# Exploring a nanobody interface with an ictacalcin-like protein

The target is an ictacalcin-like protein from the fish group Clupeocephala, possibly a single domain of it.

Target sequence: MSLMSAMATLIKIFDDYAGKDGDASTLSNSEVKALLKKEFGAKCETASEKAQCDKMFADLDANGDGKVDFTEFVTLVAALTSLIKGSM

Starting nanobody (VHH): QVQLVESGGGVVQTGDSLMLSCTVSGHTYSIFAIGWFRQTPRKQREFVAAIISIIGLAIYGNSVKGRFTVSRDNAKNMVYLRMNSLKPEDTAVYFCAVLRRLSPYVKEPEEYDYWGQGTQVTVSS

Co-folded model of the target and the binder:
């Protein structure tokens, strides 16, 4: 496994989720939820869980335009990766 | 406004188990993590454990790993700290705290936005 391969995988994952709503350069609310559920095991099913997932999207959407770009996605990944490393 | 209420503290013997609870109310914002910290009189607050709300990832301080377990019940807006194999050095006031924003620094007390009043745990030798 190379670092370049890991980075290419991140890009591919983002692109795979972002391509579903016609704007392939950003993630919508539903695409972020799908990504969190599939890639991180997030639960967004009860009312409380949905509220937390919606709030996570809002926090990632730094400029408030209803979309999460690749830089914002990488910020999420970096934070979670750091936390996972700290849990080992 | 987020409010936090800890419960479950008390006096126990070395080797005992104890479970602390934290009730979180006033949800107007995203909660990224809920943490447990502890403090003795001459020391800074020590990180004990945290849970990352949306993914359920638990993170532990080195001194408690393998002995303590953090868990959550989202339906009841509660977070628990189960403490097994307690030692006299675990004696402290235990606080729960809420971190609202996405951050990798969940072990740092300065990152946390809201704090409970604390519950005393005393472990007799």
């Amino acid at each position: 496994m190379s670092l370049m391969s890991a980075m290419a995988t991140l890009i591919k994952i983002f692109d795979d989720y972002a391509g579903k709503d016609g704007d392939a350069s950003t993630l919508s609310n539903s695409e972020v939820k799908a990504l969190l559920k599939k890639e991180f095991g997030a639960k967004c099913e009860t009312a409380s869980e949905k509220a937390q997932c919606d709030k996570m999207f809002a926090d990632l959407d730094a400029n408030g335009d209803g979309k999460v770009d690749f830089t914002e996605f990488v910020t999420l990944v970096a934070a979670l990766t750091s936390l996972i490393k700290g849990s080992m | 406004q987020v409010q936090l209420v800890e419960s479950g503290g008390g006096v126990v013997q070395t080797g005992d188990s104890l479970m602390l609870s934290c009730t979180v109310s006033g949800h107007t914002y995203s909660i990224f993590a809920i943490g447990w910290f502890r403090q003795t009189p001459r020391k800074q607050r020590e990180f004990v454990a945290a849970i990352i709300s949306i993914i359920g990832l638990a993170i532990y301080g080195n001194s408690v790993k393998g002995r303590f377990t953090v868990s959550r019940d989202n339906a009841k807006n509660m977070v628990y700290l189960r403490m097994n194999s307690l030692k006299p050095e675990d004696t402290a006031v235990y606080f729960c705290a809420v971190l609202r924003r996405l951050s990798p620094y969940v072990k740092e007390p300065e990152e946390y936005d809201y704090w409970g009043q604390g519950t005393q745990v005393t472990v007799s030798s």

Residues are numbered sequentially along each chain, without an antibody numbering scheme. Every structure and binding effect here is computed rather than measured.

The site is mostly helical and largely hydrophobic. In the starting model, target L83 is surrounded by nanobody F32 from CDR1, I52, L57 and I59 from CDR2, and V106 from CDR3. Target M56 meets nanobody F32, I54 and L102, while the nanobody's framework residue K65 hydrogen-bonds to the backbone of target S87 and M88.

All substitutions are in the nanobody. Each mutant is built from, and compared with, the incumbent, meaning the best design so far.

## I59K and P104Y

Nanobody I59 rests against target L83, and P104 in CDR3 against target A79. What happens with lysine and tyrosine in their places?

Result: The pair is predicted to impair binding, so the starting design stays. No reliable pose emerges. Charge beside a hydrophobic residue or the loss of proline's rigidity could be responsible, but the two cannot be separated.

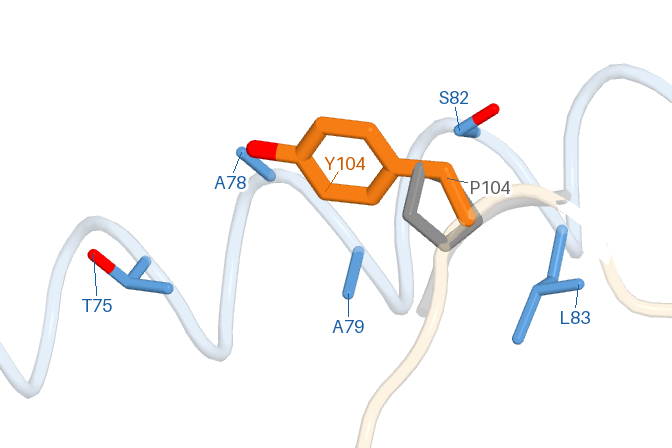
P104Y near target A79, S82 and L83, with the old side chain gray, the new one orange and target residues blue. These views use one predicted model apiece and draw its polar contacts as dashes; the text follows the consensus of the predictions, so the two can differ.

## A58Y

In CDR2, A58 only grazes target S87. Does a large aromatic side chain make a difference?

Result: Tyrosine is predicted to stabilize the complex, and A58Y is carried forward. It also only grazes target S87, so the contacts do not explain the gain.

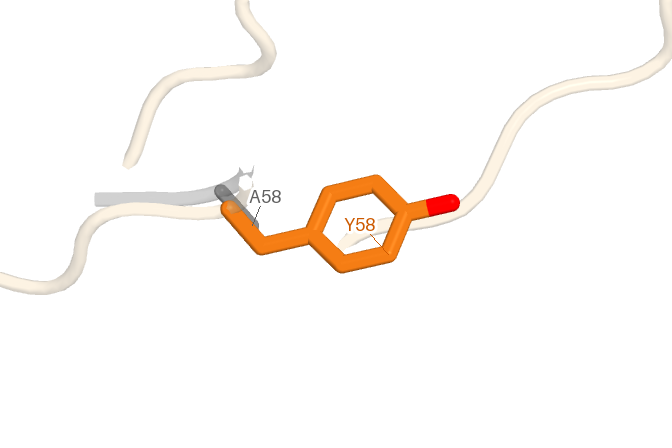
A58Y, with no target residue close enough to draw.

## Y58L

The new Y58 has just that marginal contact with target S87. How does leucine compare?

Result: The substitution is predicted to be tolerated, with binding about unchanged, and the incumbent keeps Y58. Leucine makes the same faint contact, and the tie suggests that an aromatic ring is not essential here.

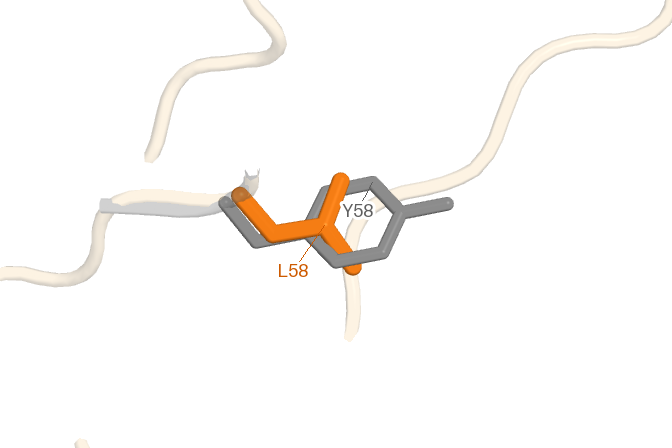
Y58L, with no target residue near enough to show.

## L102M

L102 in CDR3 nestles among target M56, L76 and A79. What does a longer, unbranched methionine do there?

Result: L102M is predicted to destabilize the complex and is dropped. Methionine still touches target L76 and A79 but trades M56 for L60. Leucine's compact, branched shape probably fits this patch better.

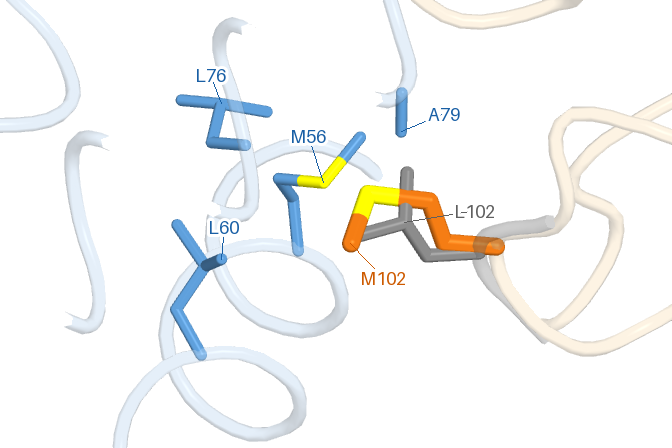
L102M among target M56, L60, L76 and A79.

## Y29T and S103Y

Y29 in CDR1 lies against target A51, while S103 in CDR3 just brushes target L83. What follows from removing one tyrosine and adding another?

Result: The combination is predicted to be damaging, and neither substitution is kept. Without a dependable pose, the contacts cannot say which one matters.

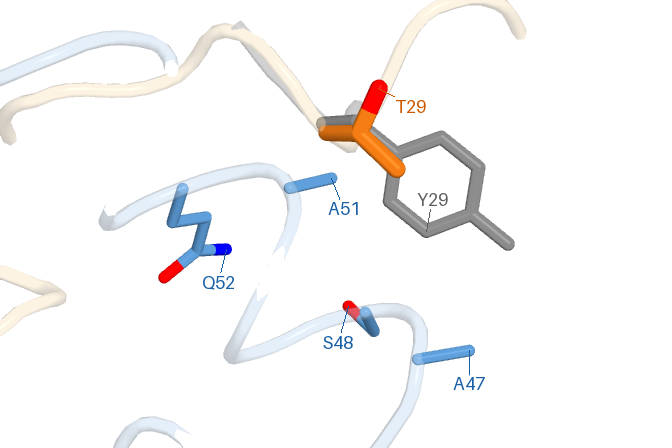
Y29T beside target A47, S48, A51 and Q52.

## I54V and V106I

I54 in CDR2 contacts target C53 and M56, and V106 in CDR3 contacts target L83. Does it matter if the first loses a carbon and the second gains one?

Result: Together they are predicted to impair binding, and the incumbent stands. Nanobody V54 touches target Q52 and M56, and I106 stays on target L83. Nanobody S53 gains a hydrogen bond to target Q52, but hydrogen bonds to target K55 and M88 disappear, as does the contact between nanobody L102 and target M56. Small changes in volume seem to spread across the interface.

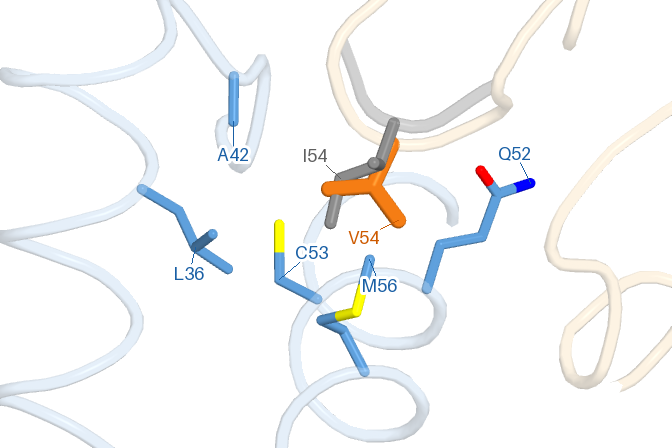
I54V with target L36, A42, Q52, C53 and M56.

## L57F

L57 in CDR2 sits against target L83 and I84. How does phenylalanine, also hydrophobic, fare in its place?

Result: It is predicted to destabilize the complex severely, and L57 stays. The mutant has no trustworthy pose. Hydrophobicity alone appears insufficient, perhaps because a broad, rigid ring cannot fit where leucine does.

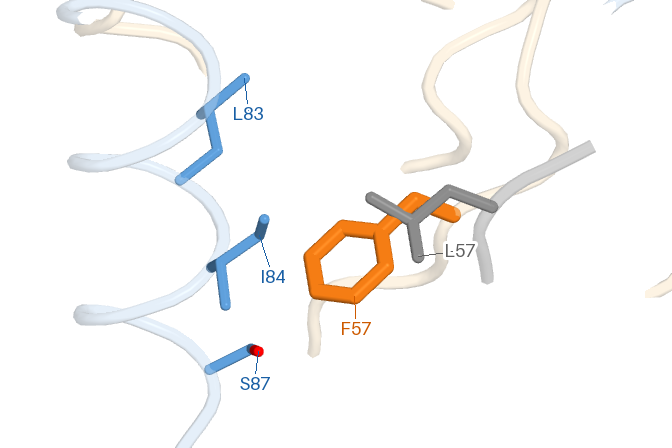
L57F next to target L83, I84 and S87.

## I55K

I55 in CDR2 leans on the ring of target F40. What is the effect of lysine here?

Result: I55K is predicted to be highly damaging and is discarded. No binding geometry can be assigned with confidence. A likely cause is the cost of stripping water from a charged group to set it against a nonpolar surface.

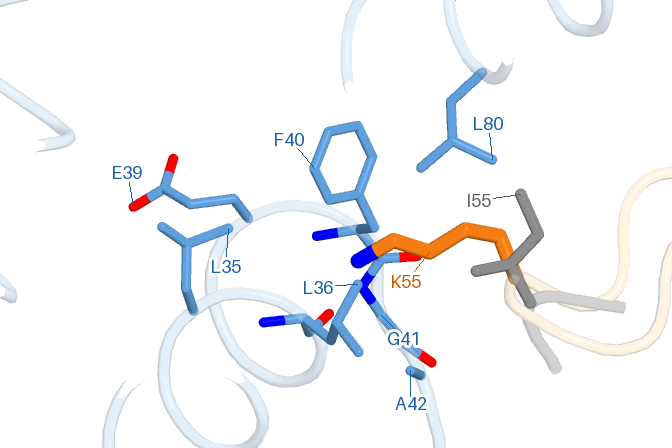
I55K laid onto the earlier design's pose, near target L36, E39, F40 and L80.

## L57R

Nanobody L57 still covers target L83 and I84. How does arginine, flexible and positively charged, behave there?

Result: Arginine is predicted to impair binding greatly, again leaving the pose unresolved, so leucine remains. Taken with L57F, this suggests that the position needs a nonpolar side chain of modest size.

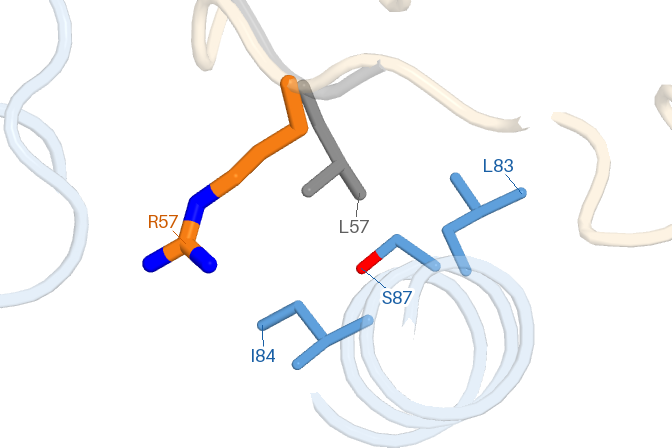
L57R alongside target L83, I84 and S87.

## I54L

Nanobody I54 touches target C53 and M56. Leucine has the same atoms but branches one carbon farther from the backbone. Does the site distinguish them?

Result: I54L is predicted to improve binding and joins A58Y in the incumbent. Leucine retains target C53 and M56 and also reaches A42 and Q52. Moving the bulk outward probably fills this hollow more completely.

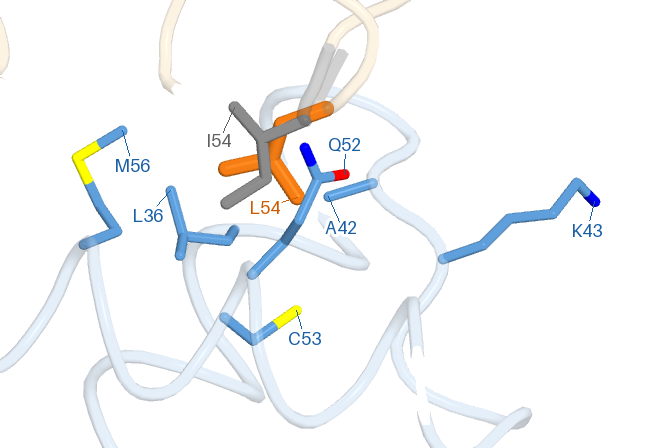
I54L amid target L36, A42, K43, Q52, C53 and M56.

## S103W

S103 in CDR3 makes only glancing contact with target L83. What does tryptophan, the largest side chain, do here?

Result: The substitution is predicted to destabilize the complex strongly, and serine is retained. Tryptophan hardly meets target L83 either, so direct contacts do not account for the loss. It may disturb the shape of CDR3.

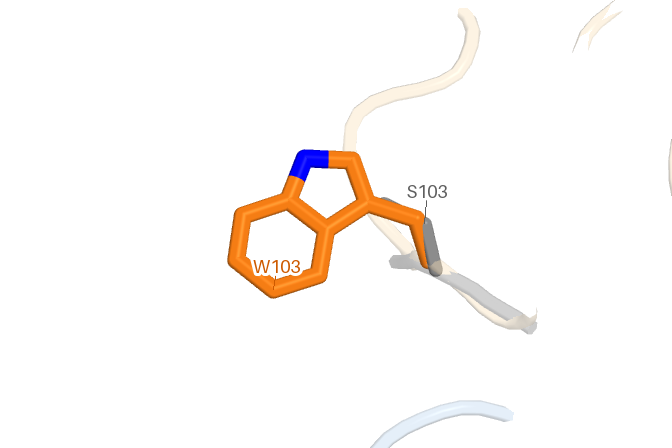
S103W, with no target residue within drawing distance.

## S53P

S53 in CDR2 lies at the fringe of target Q52. How does the loop respond to proline, which restricts the backbone?

Result: Proline is predicted to be advantageous, and S53P enters the incumbent. Its contact with target Q52 remains minimal and offers no explanation. One possibility is that a stiffer loop holds nanobody L54 and I55 ready for binding.

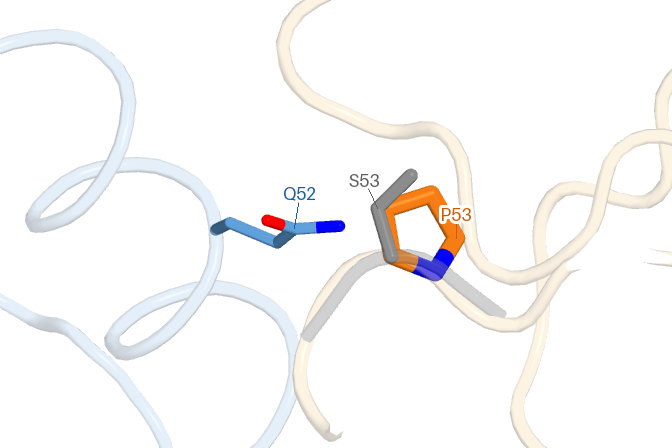
S53P beside target Q52.

## I59F and S103D

Nanobody I59 now contacts target L83 and S87, while S103 skims target L83. What comes of a ring at the first position and a negative charge at the second?

Result: This mutant is predicted to impair binding and is set aside. Nanobody F59 adds target G86 to its contacts, D103 stays peripheral, and the backbone of nanobody I31 loses a hydrogen bond to target Q52. Either substitution could be responsible.

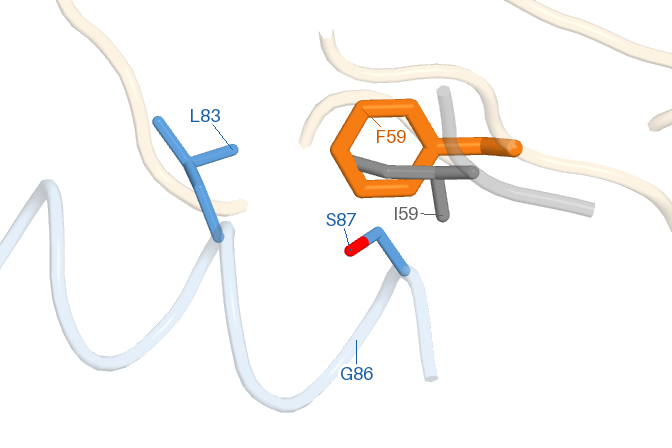
I59F near target L83, G86 and S87.

## S103I

Nanobody S103 scarcely reaches target L83. What about isoleucine, nonpolar and much smaller than tryptophan?

Result: S103I is predicted to be very damaging, so serine stays. Isoleucine engages target L83 no further, but its neighbors rearrange. Nanobody L102 exchanges target A79 for L60, and P104 picks up target S82. Meanwhile nanobody I59 loses target S87, and K65 loses its hydrogen bond to target M88. Serine may matter because it lets CDR3 seat properly.

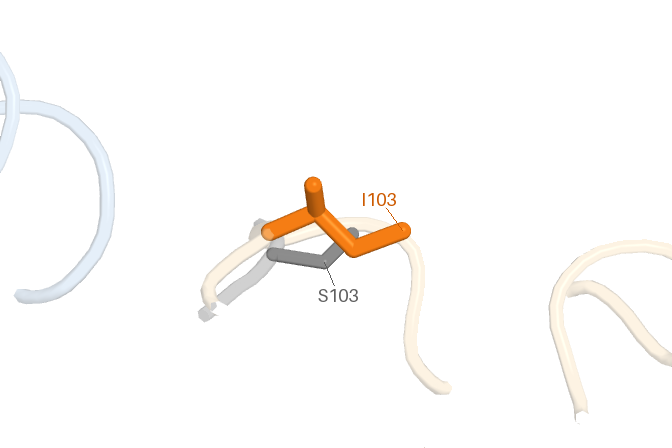
S103I, with no target residue close enough to appear.

## L54V

Nanobody L54 spans target A42, Q52, C53 and M56. What does the shorter valine do as a lone substitution?

Result: Valine is predicted to destabilize the complex and is not adopted. Its backbone hydrogen-bonds to that of target K43, but of the packing partners only target M56 remains. The new bond apparently cannot make up for the shorter reach.

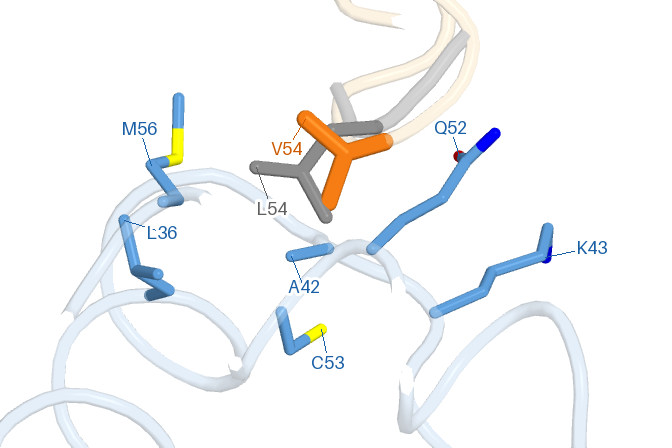
L54V with target A42, K43, Q52, C53 and M56.

## L54G

Glycine removes the side chain that links nanobody position 54 to target A42, Q52, C53 and M56, and it frees the backbone. How does that play out?

Result: L54G is predicted to impair binding sharply, and the incumbent is unchanged. No convincing pose is found. The trend from leucine through valine to glycine fits a hollow that needs filling, though a looser loop may contribute.

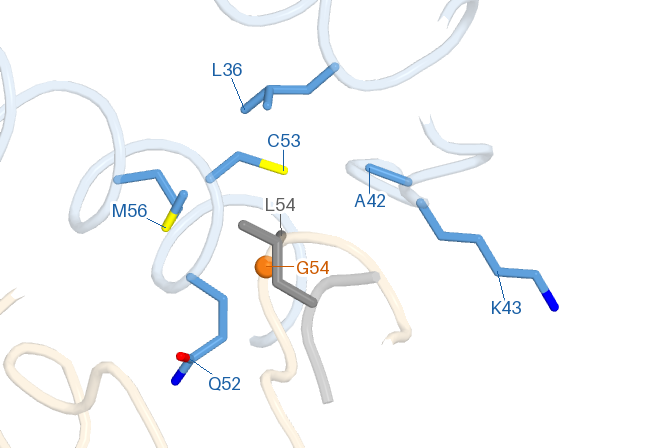
L54G among target L36, A42, Q52, C53 and M56.

## L54R and L57R

In the incumbent, L54 meets target A42, Q52, C53 and M56, and L57 meets target L83, I84 and S87. What if both become arginine?

Result: The double substitution is predicted to be severely damaging, with no credible pose, and both leucines stay. Charge probably suits these largely nonpolar surroundings poorly. However, L57R already carries a large penalty alone, so the share due to L54R is unknown.

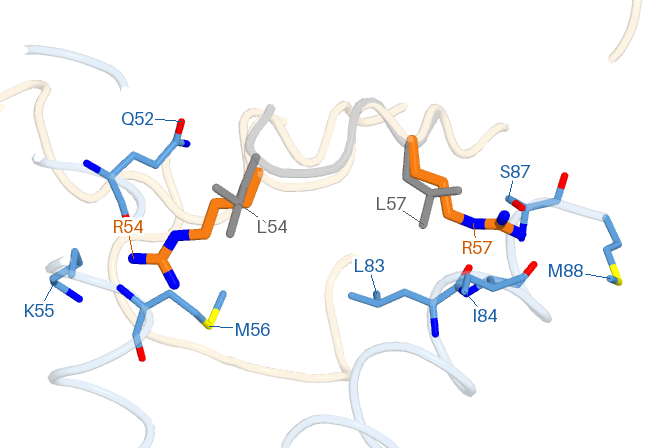
L54R and L57R laid onto the earlier design's pose, near target Q52, M56, L83, I84 and S87.

## L102N

Nanobody L102 touches target M56, L76 and A79, and its backbone hydrogen-bonds to target D59. How does asparagine, similar in size but polar, compare?

Result: Asparagine is predicted to destabilize the complex greatly and is rejected. It holds on to target L76 alone, and the nanobody shifts position. New contacts form with target L36, D61 and L80, but nanobody F32 loses target M56, L54 loses target A42, and I31 loses its backbone hydrogen bond to target Q52. Leucine at 102 seems to be a hydrophobic anchor for the whole pose.

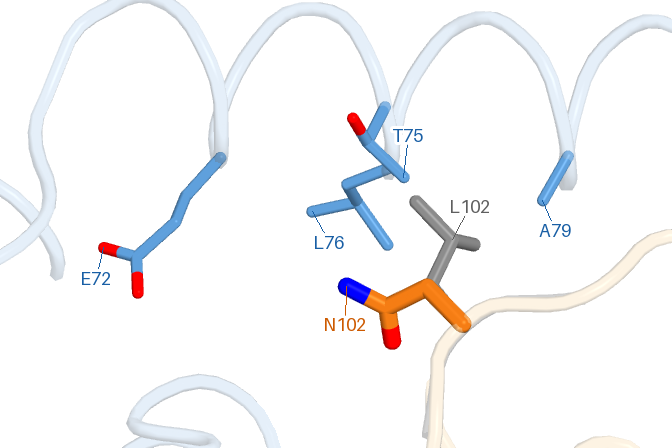
L102N, with the old binder laid onto the new pose, near target E72, T75, L76 and A79.

## Y29S and L99R

Y29 in CDR1 rests on target A51, while L99 in CDR3 has no consistent target contact. What happens with serine and arginine, respectively?

Result: The pair is predicted to improve binding, and both are carried forward. Nanobody S29 lightly brushes target A51, Q52 and K55, and R99 has no persistent partner on the target. Elsewhere, nanobody R101 now lies against target D59 and forms a salt bridge with it, while I31 loses its backbone hydrogen bond to target Q52. The benefit may come indirectly through that bridge, but neither substitution can be credited alone.

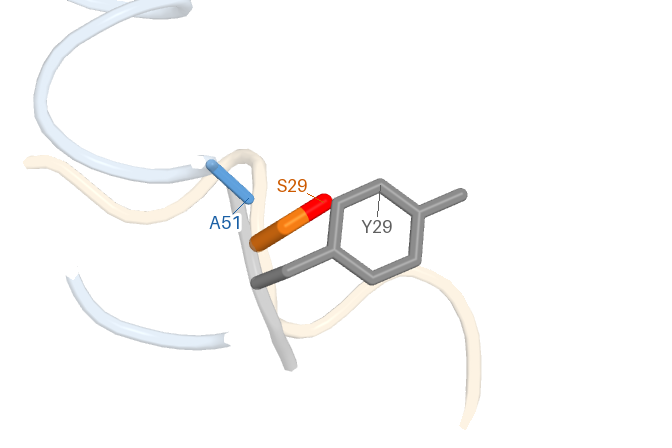
Y29S beside target A51.

## The final design: Y29S, S53P, I54L, A58Y and L99R

The best design overall is: QVQLVESGGGVVQTGDSLMLSCTVSGHTSSIFAIGWFRQTPRKQREFVAAIIPLIGLYIYGNSVKGRFTVSRDNAKNMVYLRMNSLKPEDTAVYFCAVRRRLSPYVKEPEEYDYWGQGTQVTVSS

Together, its substitutions are predicted to improve binding greatly over the starting nanobody. Confidence in the modelled interface is moderate.

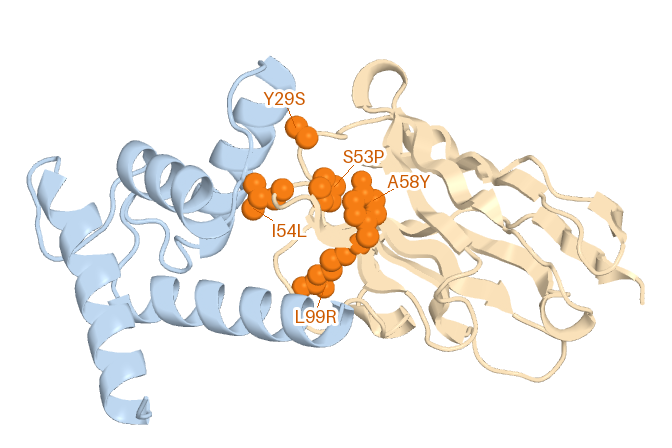
The whole final complex, with the target pale blue, the binder pale orange and the side chains that differ from the start as orange spheres.

## What this target wants from a binder

The predictions favor a closely fitted hydrophobic core. Nanobody F32, I52, L57, I59 and V106 gather around target L83, while nanobody F32, L54 and L102 cover target M56. Nanobody I55 meets target F40, and P104 meets target A79. Among the residues tried, leucine is preferred at binder positions 54, 57 and 102, even over other nonpolar side chains.

Polar contacts border that core. Nanobody R101 pairs with target D59, the backbone of nanobody R100 bonds to target K55, and nanobody K65 bonds to the backbone of target M88, though none of these is tested by direct substitution. The predictions also favor binder residues that hardly touch the target: proline at 53, tyrosine or leucine at 58, serine at 103, and S29 together with R99.

On the binder, they argue against positive charge at 55 or 57, a phenylalanine ring at 57, shorter side chains at 54, methionine or a polar residue such as asparagine at 102, and added bulk at 103.